Binding an exposed strand edge on an N-acetyltransferase

A strand edge poses a double chemical problem: its backbone needs hydrogen-bond partners, while the side chains around it, some greasy and some polar, need a cover that suits each. The target here is an N-acetyltransferase from the Terrabacteria group, possibly a single domain of it. No assay is run; all structures and binding outcomes are computational predictions, not measurements.

Target sequence: MIPSWLQKFADNNGFEAAIIKDGNIFGMIGLHYIDWWNKTTEIGYWLSEEQQGNGIMTRTVNSLIQHCFNELDLNRIIIRAASENTQSCAIPARLGFIEEGILREAQFLHGKYHDLVHYSKLRGDQK

Starting binder: SDDYFDDDDDGAILAVFKRDKNGKVRKAALFQNLLGKKPSKKRKKKFEKNLDKYIKQYEEFTQ

Modelled complex:
Amino acid sequence: MIPSWLQKFADNNGFEAAIIKDGNIFGMIGLHYIDWWNKTTEIGYWLSEEQQGNGIMTRTVNSLIQHCFNELDLNRIIIRAASENTQSCAIPARLGFIEEGILREAQFLHGKYHDLVHYSKLRGDQK
Amino acid sequence: SDDYFDDDDDGAILAVFKRDKNGKVRKAALFQNLLGKKPSKKRKKKFEKNLDKYIKQYEEFTQ
């Protein structure tokens, strides 16, 4: 059975949460959407610059991955990150995601277009 | 288990900020882990003392 609080958010287009530690917002994490028909979701996250490098986001993303597979019964999880954002790209790499390709100029931010690297992980990849 | 969200006072918590009908952030639901465990009253009180600061930070991140 899926936990009711997260199921409610997931049924309503996902969720967004702030990670708070040491009196500050450490970063953000959430699900951009849930495709219940295809059992697919996309994890989004952002880590504050002063908090980078301490491993907290990797562990938080991993916890959310496990929840998606085990509690939401999803099959496929997507992460997309700007190719130049090495810290964001390192997280799916550490967590065993497969790089599926590069989406050319898929994100417009701060007056520039950025390529996104498309990563995925399947339920079956957990052995 | 998820060591990041375990029970210690110095651990991280999750805050889901709630917007009113006008899109303004007024409050947050707090969770100790992704299974929906509520934080202790002590941790909740500590969070609420800083709520205005967290709302300002959150609004800056989501603009």

The binder's first strand pairs with the backbone of target A18 and I20. Its helix lies across target I20, I25, M28 and W46, and its loops reach a target helix around T60. Each mutant is made from the best binder so far, called the template, and its mutations are discarded unless it beats that template. Mutations are always in the binder and come in pairs, so explanations are inferences.

1. D2E lengthens a loop residue that grazes target R59, and F31G removes a second-strand ring resting on target W5. Relative to the template, the pair is predicted to be detrimental to binding. The binder shifts, E2 finds no lasting partner, and G31 scarcely reaches the tryptophan. Glycine probably costs both aromatic packing and strand stability.

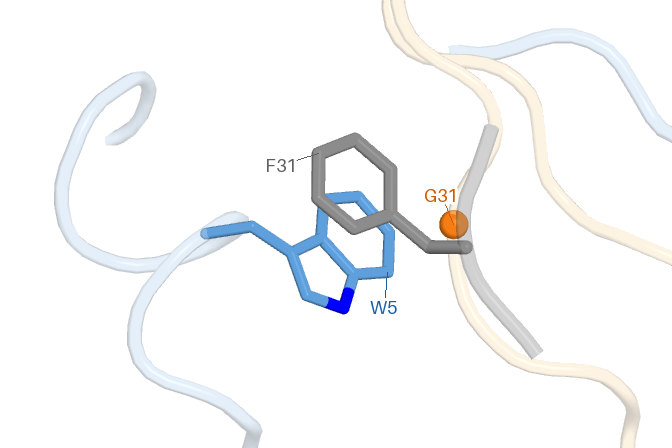
F31G beside target W5, with the old side chain gray, the new one orange and target residues blue. In every panel, a dashed line is a polar contact in that particular model; the text counts only contacts that most of the models share.

2. A12E adds charge to a loop skimming target I19, I20 and K21. Q57M replaces a helix amide that lies on target I25 and hydrogen-bonds to its backbone and to target N24. For binding, these mutations are predicted to be harmful. E12 meets target I19 and M57 covers target I25 and W46, but that packing may not repay the lost hydrogen bonds.

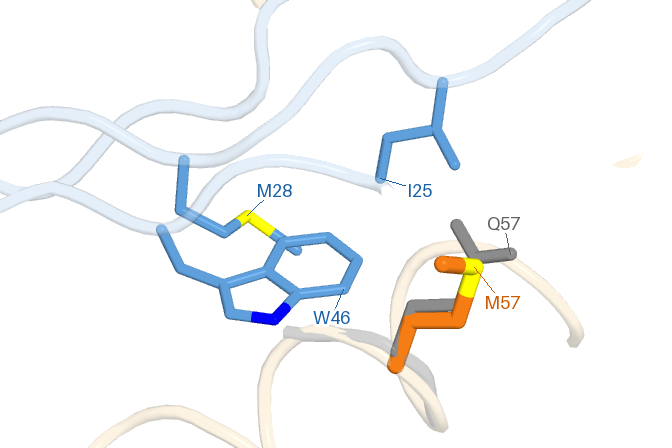
Q57M with target I25, M28 and W46.

3. F17Q replaces a first-strand ring on target A18, and Y54L a helix ring spanning target I20, G23 and N24. The model indicates greatly impaired binding. No reliable complex emerges, perhaps because the smaller side chains leave this hydrophobic face poorly covered.

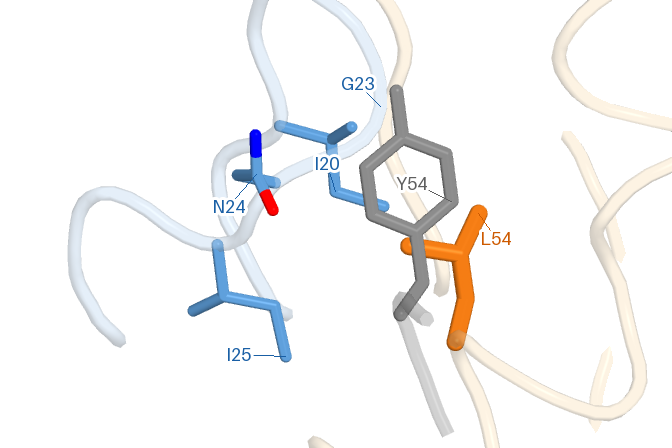
Y54L with target I20, G23, N24 and I25.

4. A12N enlarges the lightly engaged loop alanine, while L34H replaces a loop leucine against target W5, S63 and L64. Compared with the template, these mutations are expected to be neutral for binding. In a shifted pose, N12 meets target K21, F26 and I56, and H34 meets target R59. New contacts appear to balance lost ones, and the template stays.

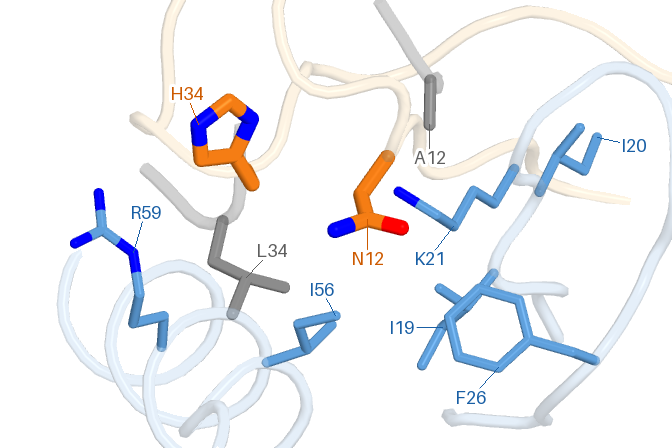
L34H and A12N with target K21, F26, I56 and R59.

5. L14F enlarges a strand residue on target I19, and Y54A strips away the ring over target I20 and G23. The predicted effect on binding is very harmful. The model cannot place the binder with confidence. Loss of Y54 is a suspect again, although crowding by F14 could contribute.

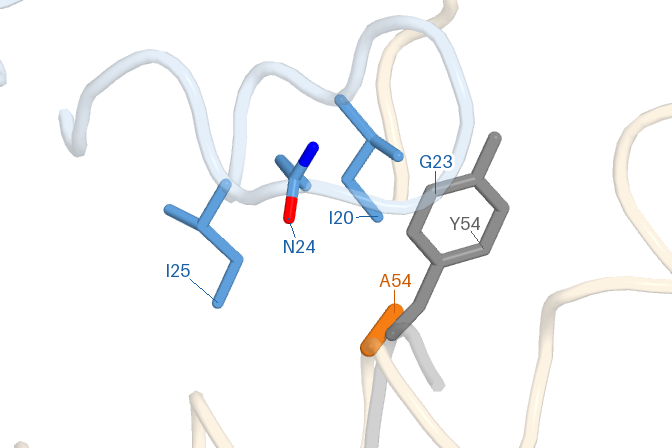
Y54A with target I20, G23, N24 and I25.

6. F5W widens a loop ring touching target T60, and F17N puts a small amide in place of the ring on target A18. Modelled binding is severely impaired, with no dependable pose. As in mutant 3, a polar residue at binder position 17 may be unable to shield the paired strands.

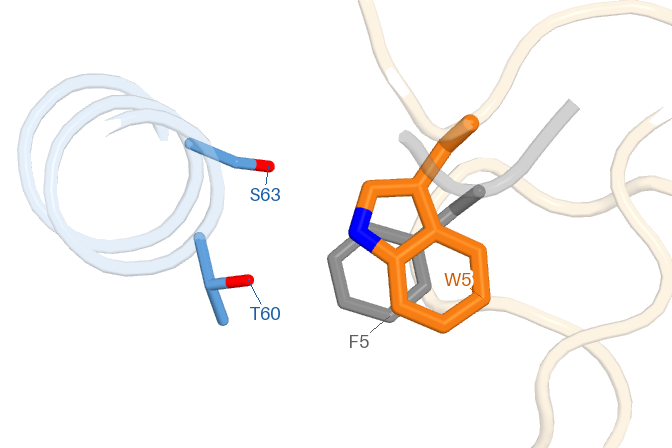
F5W near target T60 and S63.

7. K53S shortens a helix lysine bonded to the backbone of target G23, and Y54T shrinks the neighboring ring on target I20. Against the template, this is computed to be detrimental to binding. The pose moves and S53 disengages, though T54 touches target I20 and hydrogen-bonds to target G23. Threonine seems only a partial substitute for the broad ring.

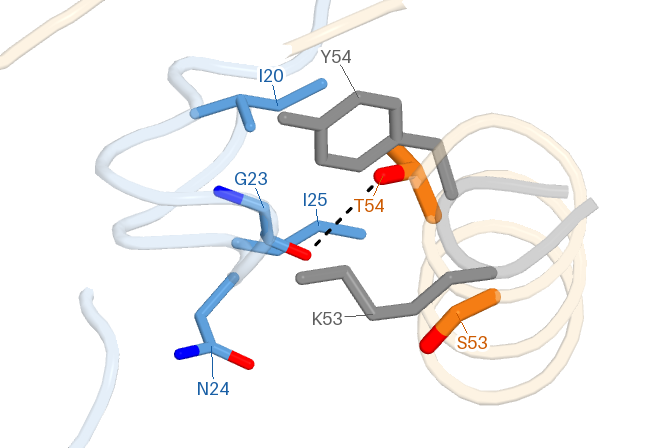
Y54T and K53S with target I20, G23, N24 and I25.

8. Y58F removes the hydroxyl from a helix ring that hydrogen-bonds to target E16 and touches target M28. F61M puts a flexible chain in place of the ring on target I25 and W46. For binding, the pair is predicted to be beneficial. The binder resettles: F58 packs against target E16, A18, I25 and M28, M61 keeps the old ring's partners, and binder F17 gains backbone pairing with target E16. A fully nonpolar ring with a pliable neighbor may seat better, extending the strand pairing. Both mutations enter the template.

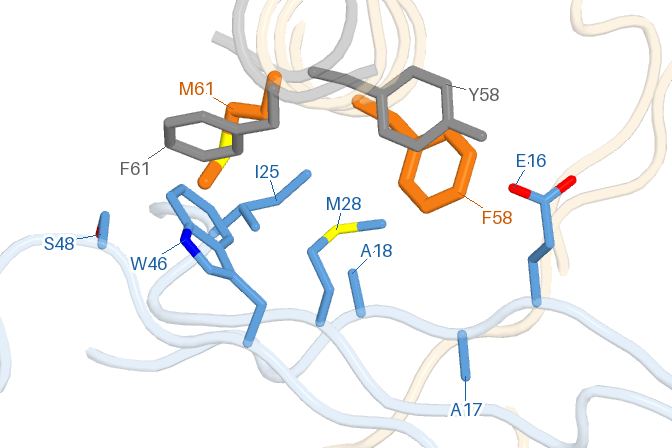
Y58F and F61M with target E16, A18, I25, M28 and W46.

9. I13Q makes polar a strand residue that pairs with and rests on target I20. L14Y enlarges its neighbor, now against target I19 and T60. The model reports impaired binding. Y14 adds a hydrogen bond to target T60, while Q13 keeps the backbone pairing but loses the packing. That lost nonpolar contact may outweigh the new bond.

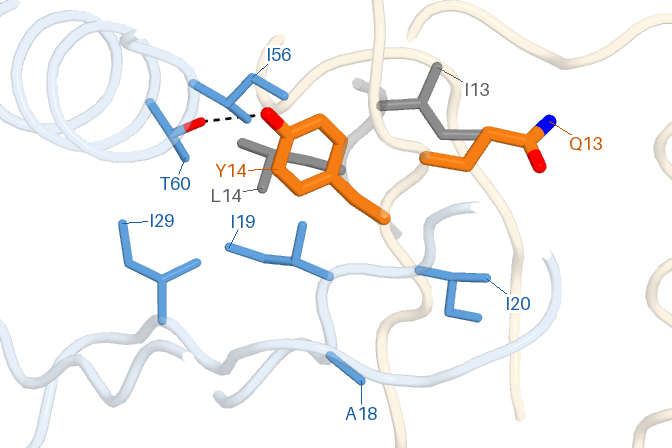
L14Y and I13Q with target I19, I20 and T60.

10. K18Y replaces a strand lysine that touches target F9 and bonds to the backbone of target K8. Q57W replaces the amide bonded to target N24 and I25. Relative to the template, the pair is expected to be detrimental to binding. Y18 has no stable partner, and W57 only packs where glutamine also hydrogen-bonded. Binder F58 and M61 lose target I25, suggesting that the indole displaces them.

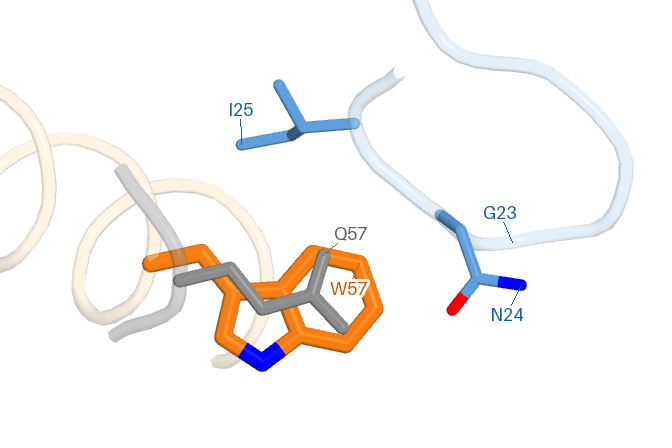
Q57W with target G23, N24 and I25.

11. A12I adds bulk where alanine brushes target I19, I20, K21 and I56, and F31M replaces the ring now between target W5 and H67. The expected effect on binding is harmful. I12 contacts target K21, F26 and I56, and M31 contacts target W5 and F15. The contacts offer no clear explanation, though mutant 1 also lacks this ring.

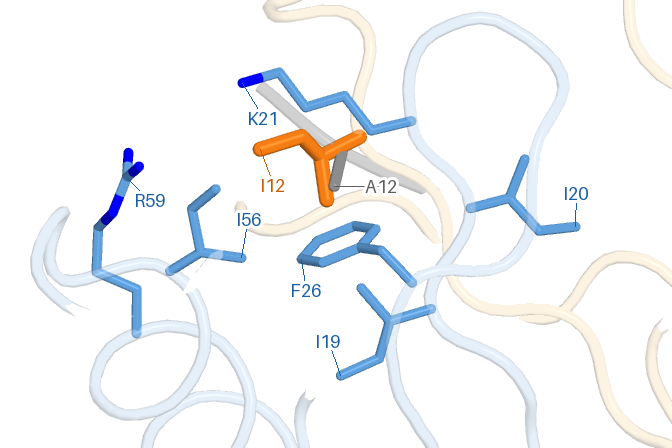
A12I with target K21, F26, I56 and R59.

12. R19S shortens a strand arginine salt-bridged to target E16, and A28Y enlarges a second-strand residue just within reach of target F9. Modelled binding is impaired. S19 leaves the interface and Y28 gains no real grip, so the glutamate probably loses its countercharge without compensation.

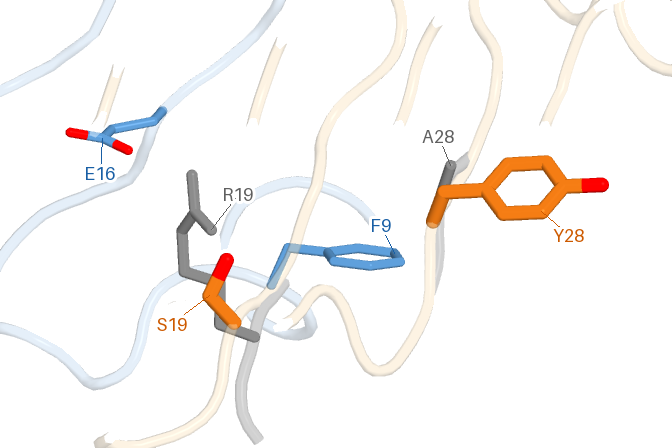
R19S and A28Y with target F9 and E16.

13. R19Y swaps the arginine on target E16 for a ring, and L30P alters a second-strand residue with no regular target contact. This mutant is predicted to bind far more weakly than the template. Y19 only grazes the glutamate, and binder K18 and A29 lose target F9. Proline lacks a backbone NH and may distort the strand, compounding the missing salt bridge.

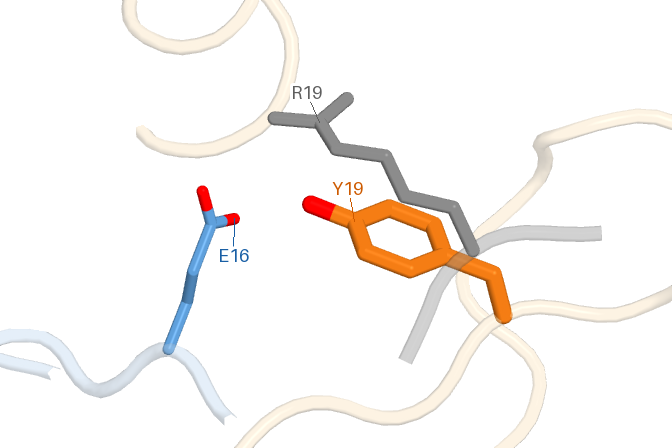
R19Y with target E16.

14. F47L shrinks a helix residue that skims target I20, and K53R changes the cation bonded to the backbone of target G23. For binding, the pair is predicted to be inconsequential. L47 sits clear of the target, while R53 keeps the bond and adds one to target N24. Either long cation seems to serve, and the template stays.

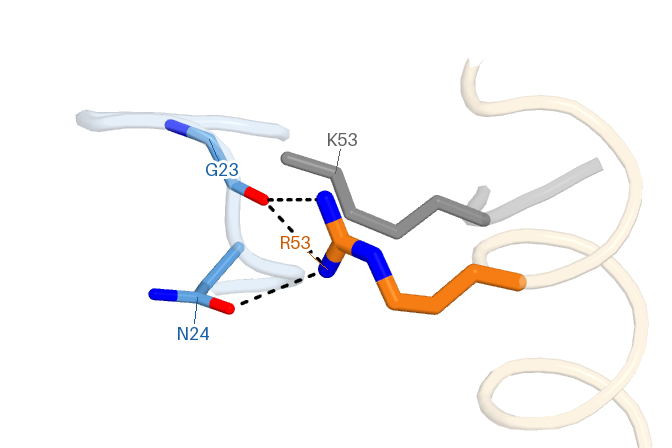
K53R with target G23 and N24.

15. K18Y again replaces the lysine at target K8 and F9, this time with Y54T at the ring over target I20 and G23. The model indicates greatly impaired binding and finds no credible pose. Each mutation has allowed a pose in another pairing, so their costs may add up here.

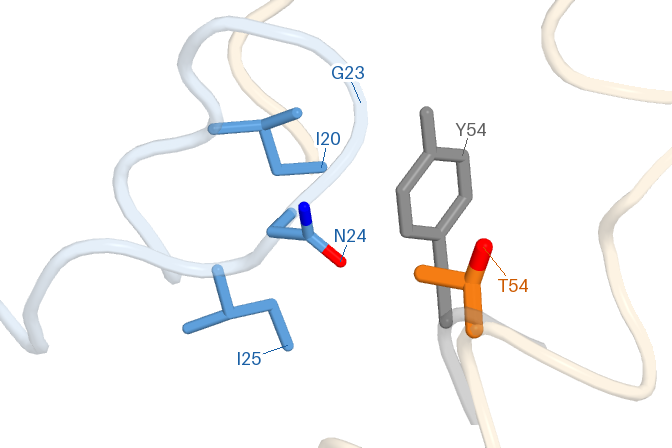
Y54T near target I20, G23, N24 and I25.

16. A12L enlarges the loop alanine near target K21 and I56, and F17L replaces the ring on target A18. Relative to the template, this is computed to be very detrimental to binding. L12 contacts target K21 and I56. L17 keeps its backbone pairing but packs against target E16 and M28 instead, and binder Q57 loses its bond to target N24. Alongside mutants 3 and 6, this suggests that position 17 needs the ring's shape as well as its hydrophobicity.

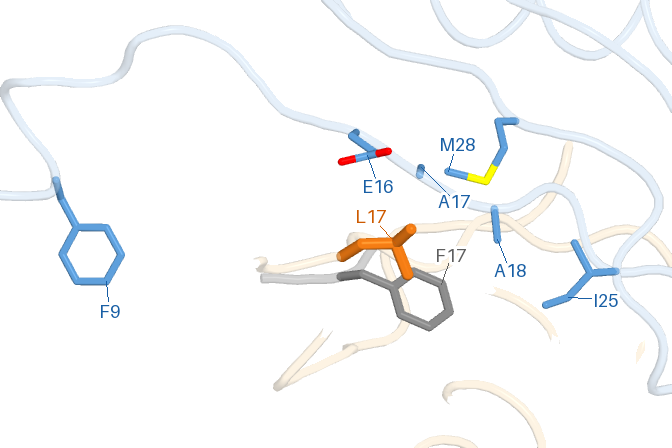
F17L with target E16, A18, I25 and M28.

17. A29E charges a second-strand residue touching target F9, and L34Y enlarges the loop leucine, which now lies on target R59 and T60. The predicted effect on binding is beneficial. Y34 keeps both partners and adds a backbone hydrogen bond to target S63, binder A12 settles on target F26, and E29 makes no lasting contact. A polar-tipped ring plausibly suits this partly polar helix face, though E29 may help indirectly. Both mutations join the template.

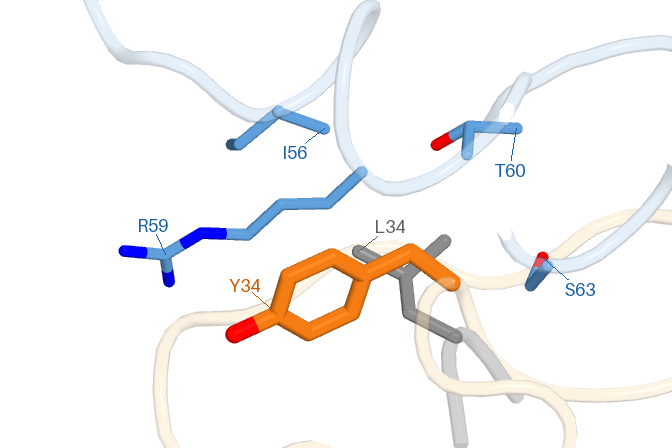
L34Y with target I56, R59, T60 and S63.

18. A12E replaces the alanine on target F26, and M61Y puts a ring back over target I25 and W46. Modelled binding is impaired. E12 forms a salt bridge with target R59, and Y61 bonds to the backbone of target I25, but binder Y34 loses target T60 and S63. The new interactions may come at the expense of that loop's fit.

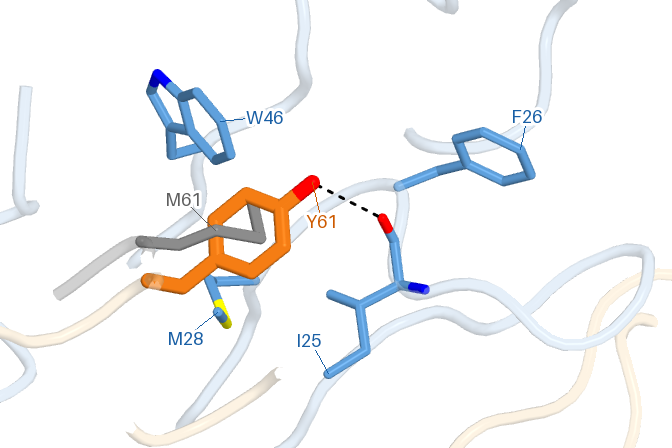
M61Y with target I25, F26, M28 and W46.

The best design is mutant 17, carrying A29E, L34Y, Y58F and F61M. It is predicted to bind far better than the starting binder, with a confidently modelled interface.

Final binder: SDDYFDDDDDGAILAVFKRDKNGKVRKAELFQNYLGKKPSKKRKKKFEKNLDKYIKQFEEMTQ

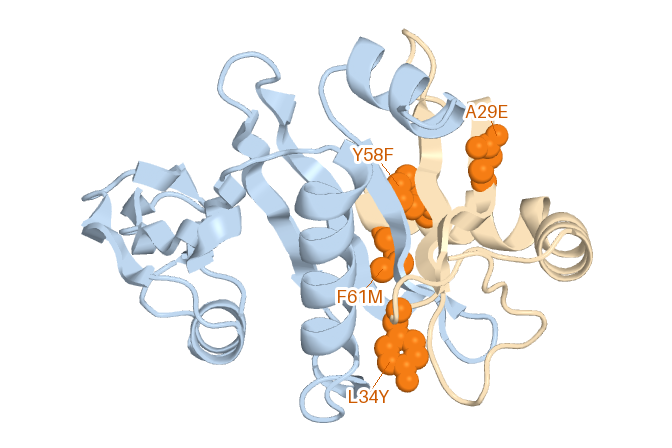
The final complex, with the target pale blue, the binder pale orange and side chains that differ from the start as orange spheres.

The predictions favor a binder whose residues 13, 15 and 17 pair with the backbone of target I20, A18 and E16, under a close hydrophobic cover. That cover uses binder I13 and Y54 on target I20, F17 on target A18, F58 against target I25 and M28, and a flexible M61 on target I25 and W46. Around it they favor specific polar partners: binder R19 for target E16, an amide at 57 for target N24 and I25, and a long cation at 53 for target G23. On the target helix, they favor binder Y34 at target R59 and T60, and F31 at target H67.

With no mutation tested alone, these preferences are tentative. The predictions argue against removing the rings at binder positions 17, 31 and 54, trading the polar partners at 19 and 57 for bulk, or putting proline in the second strand. Enlarging binder A12 adds contacts, but never accompanies a predicted gain.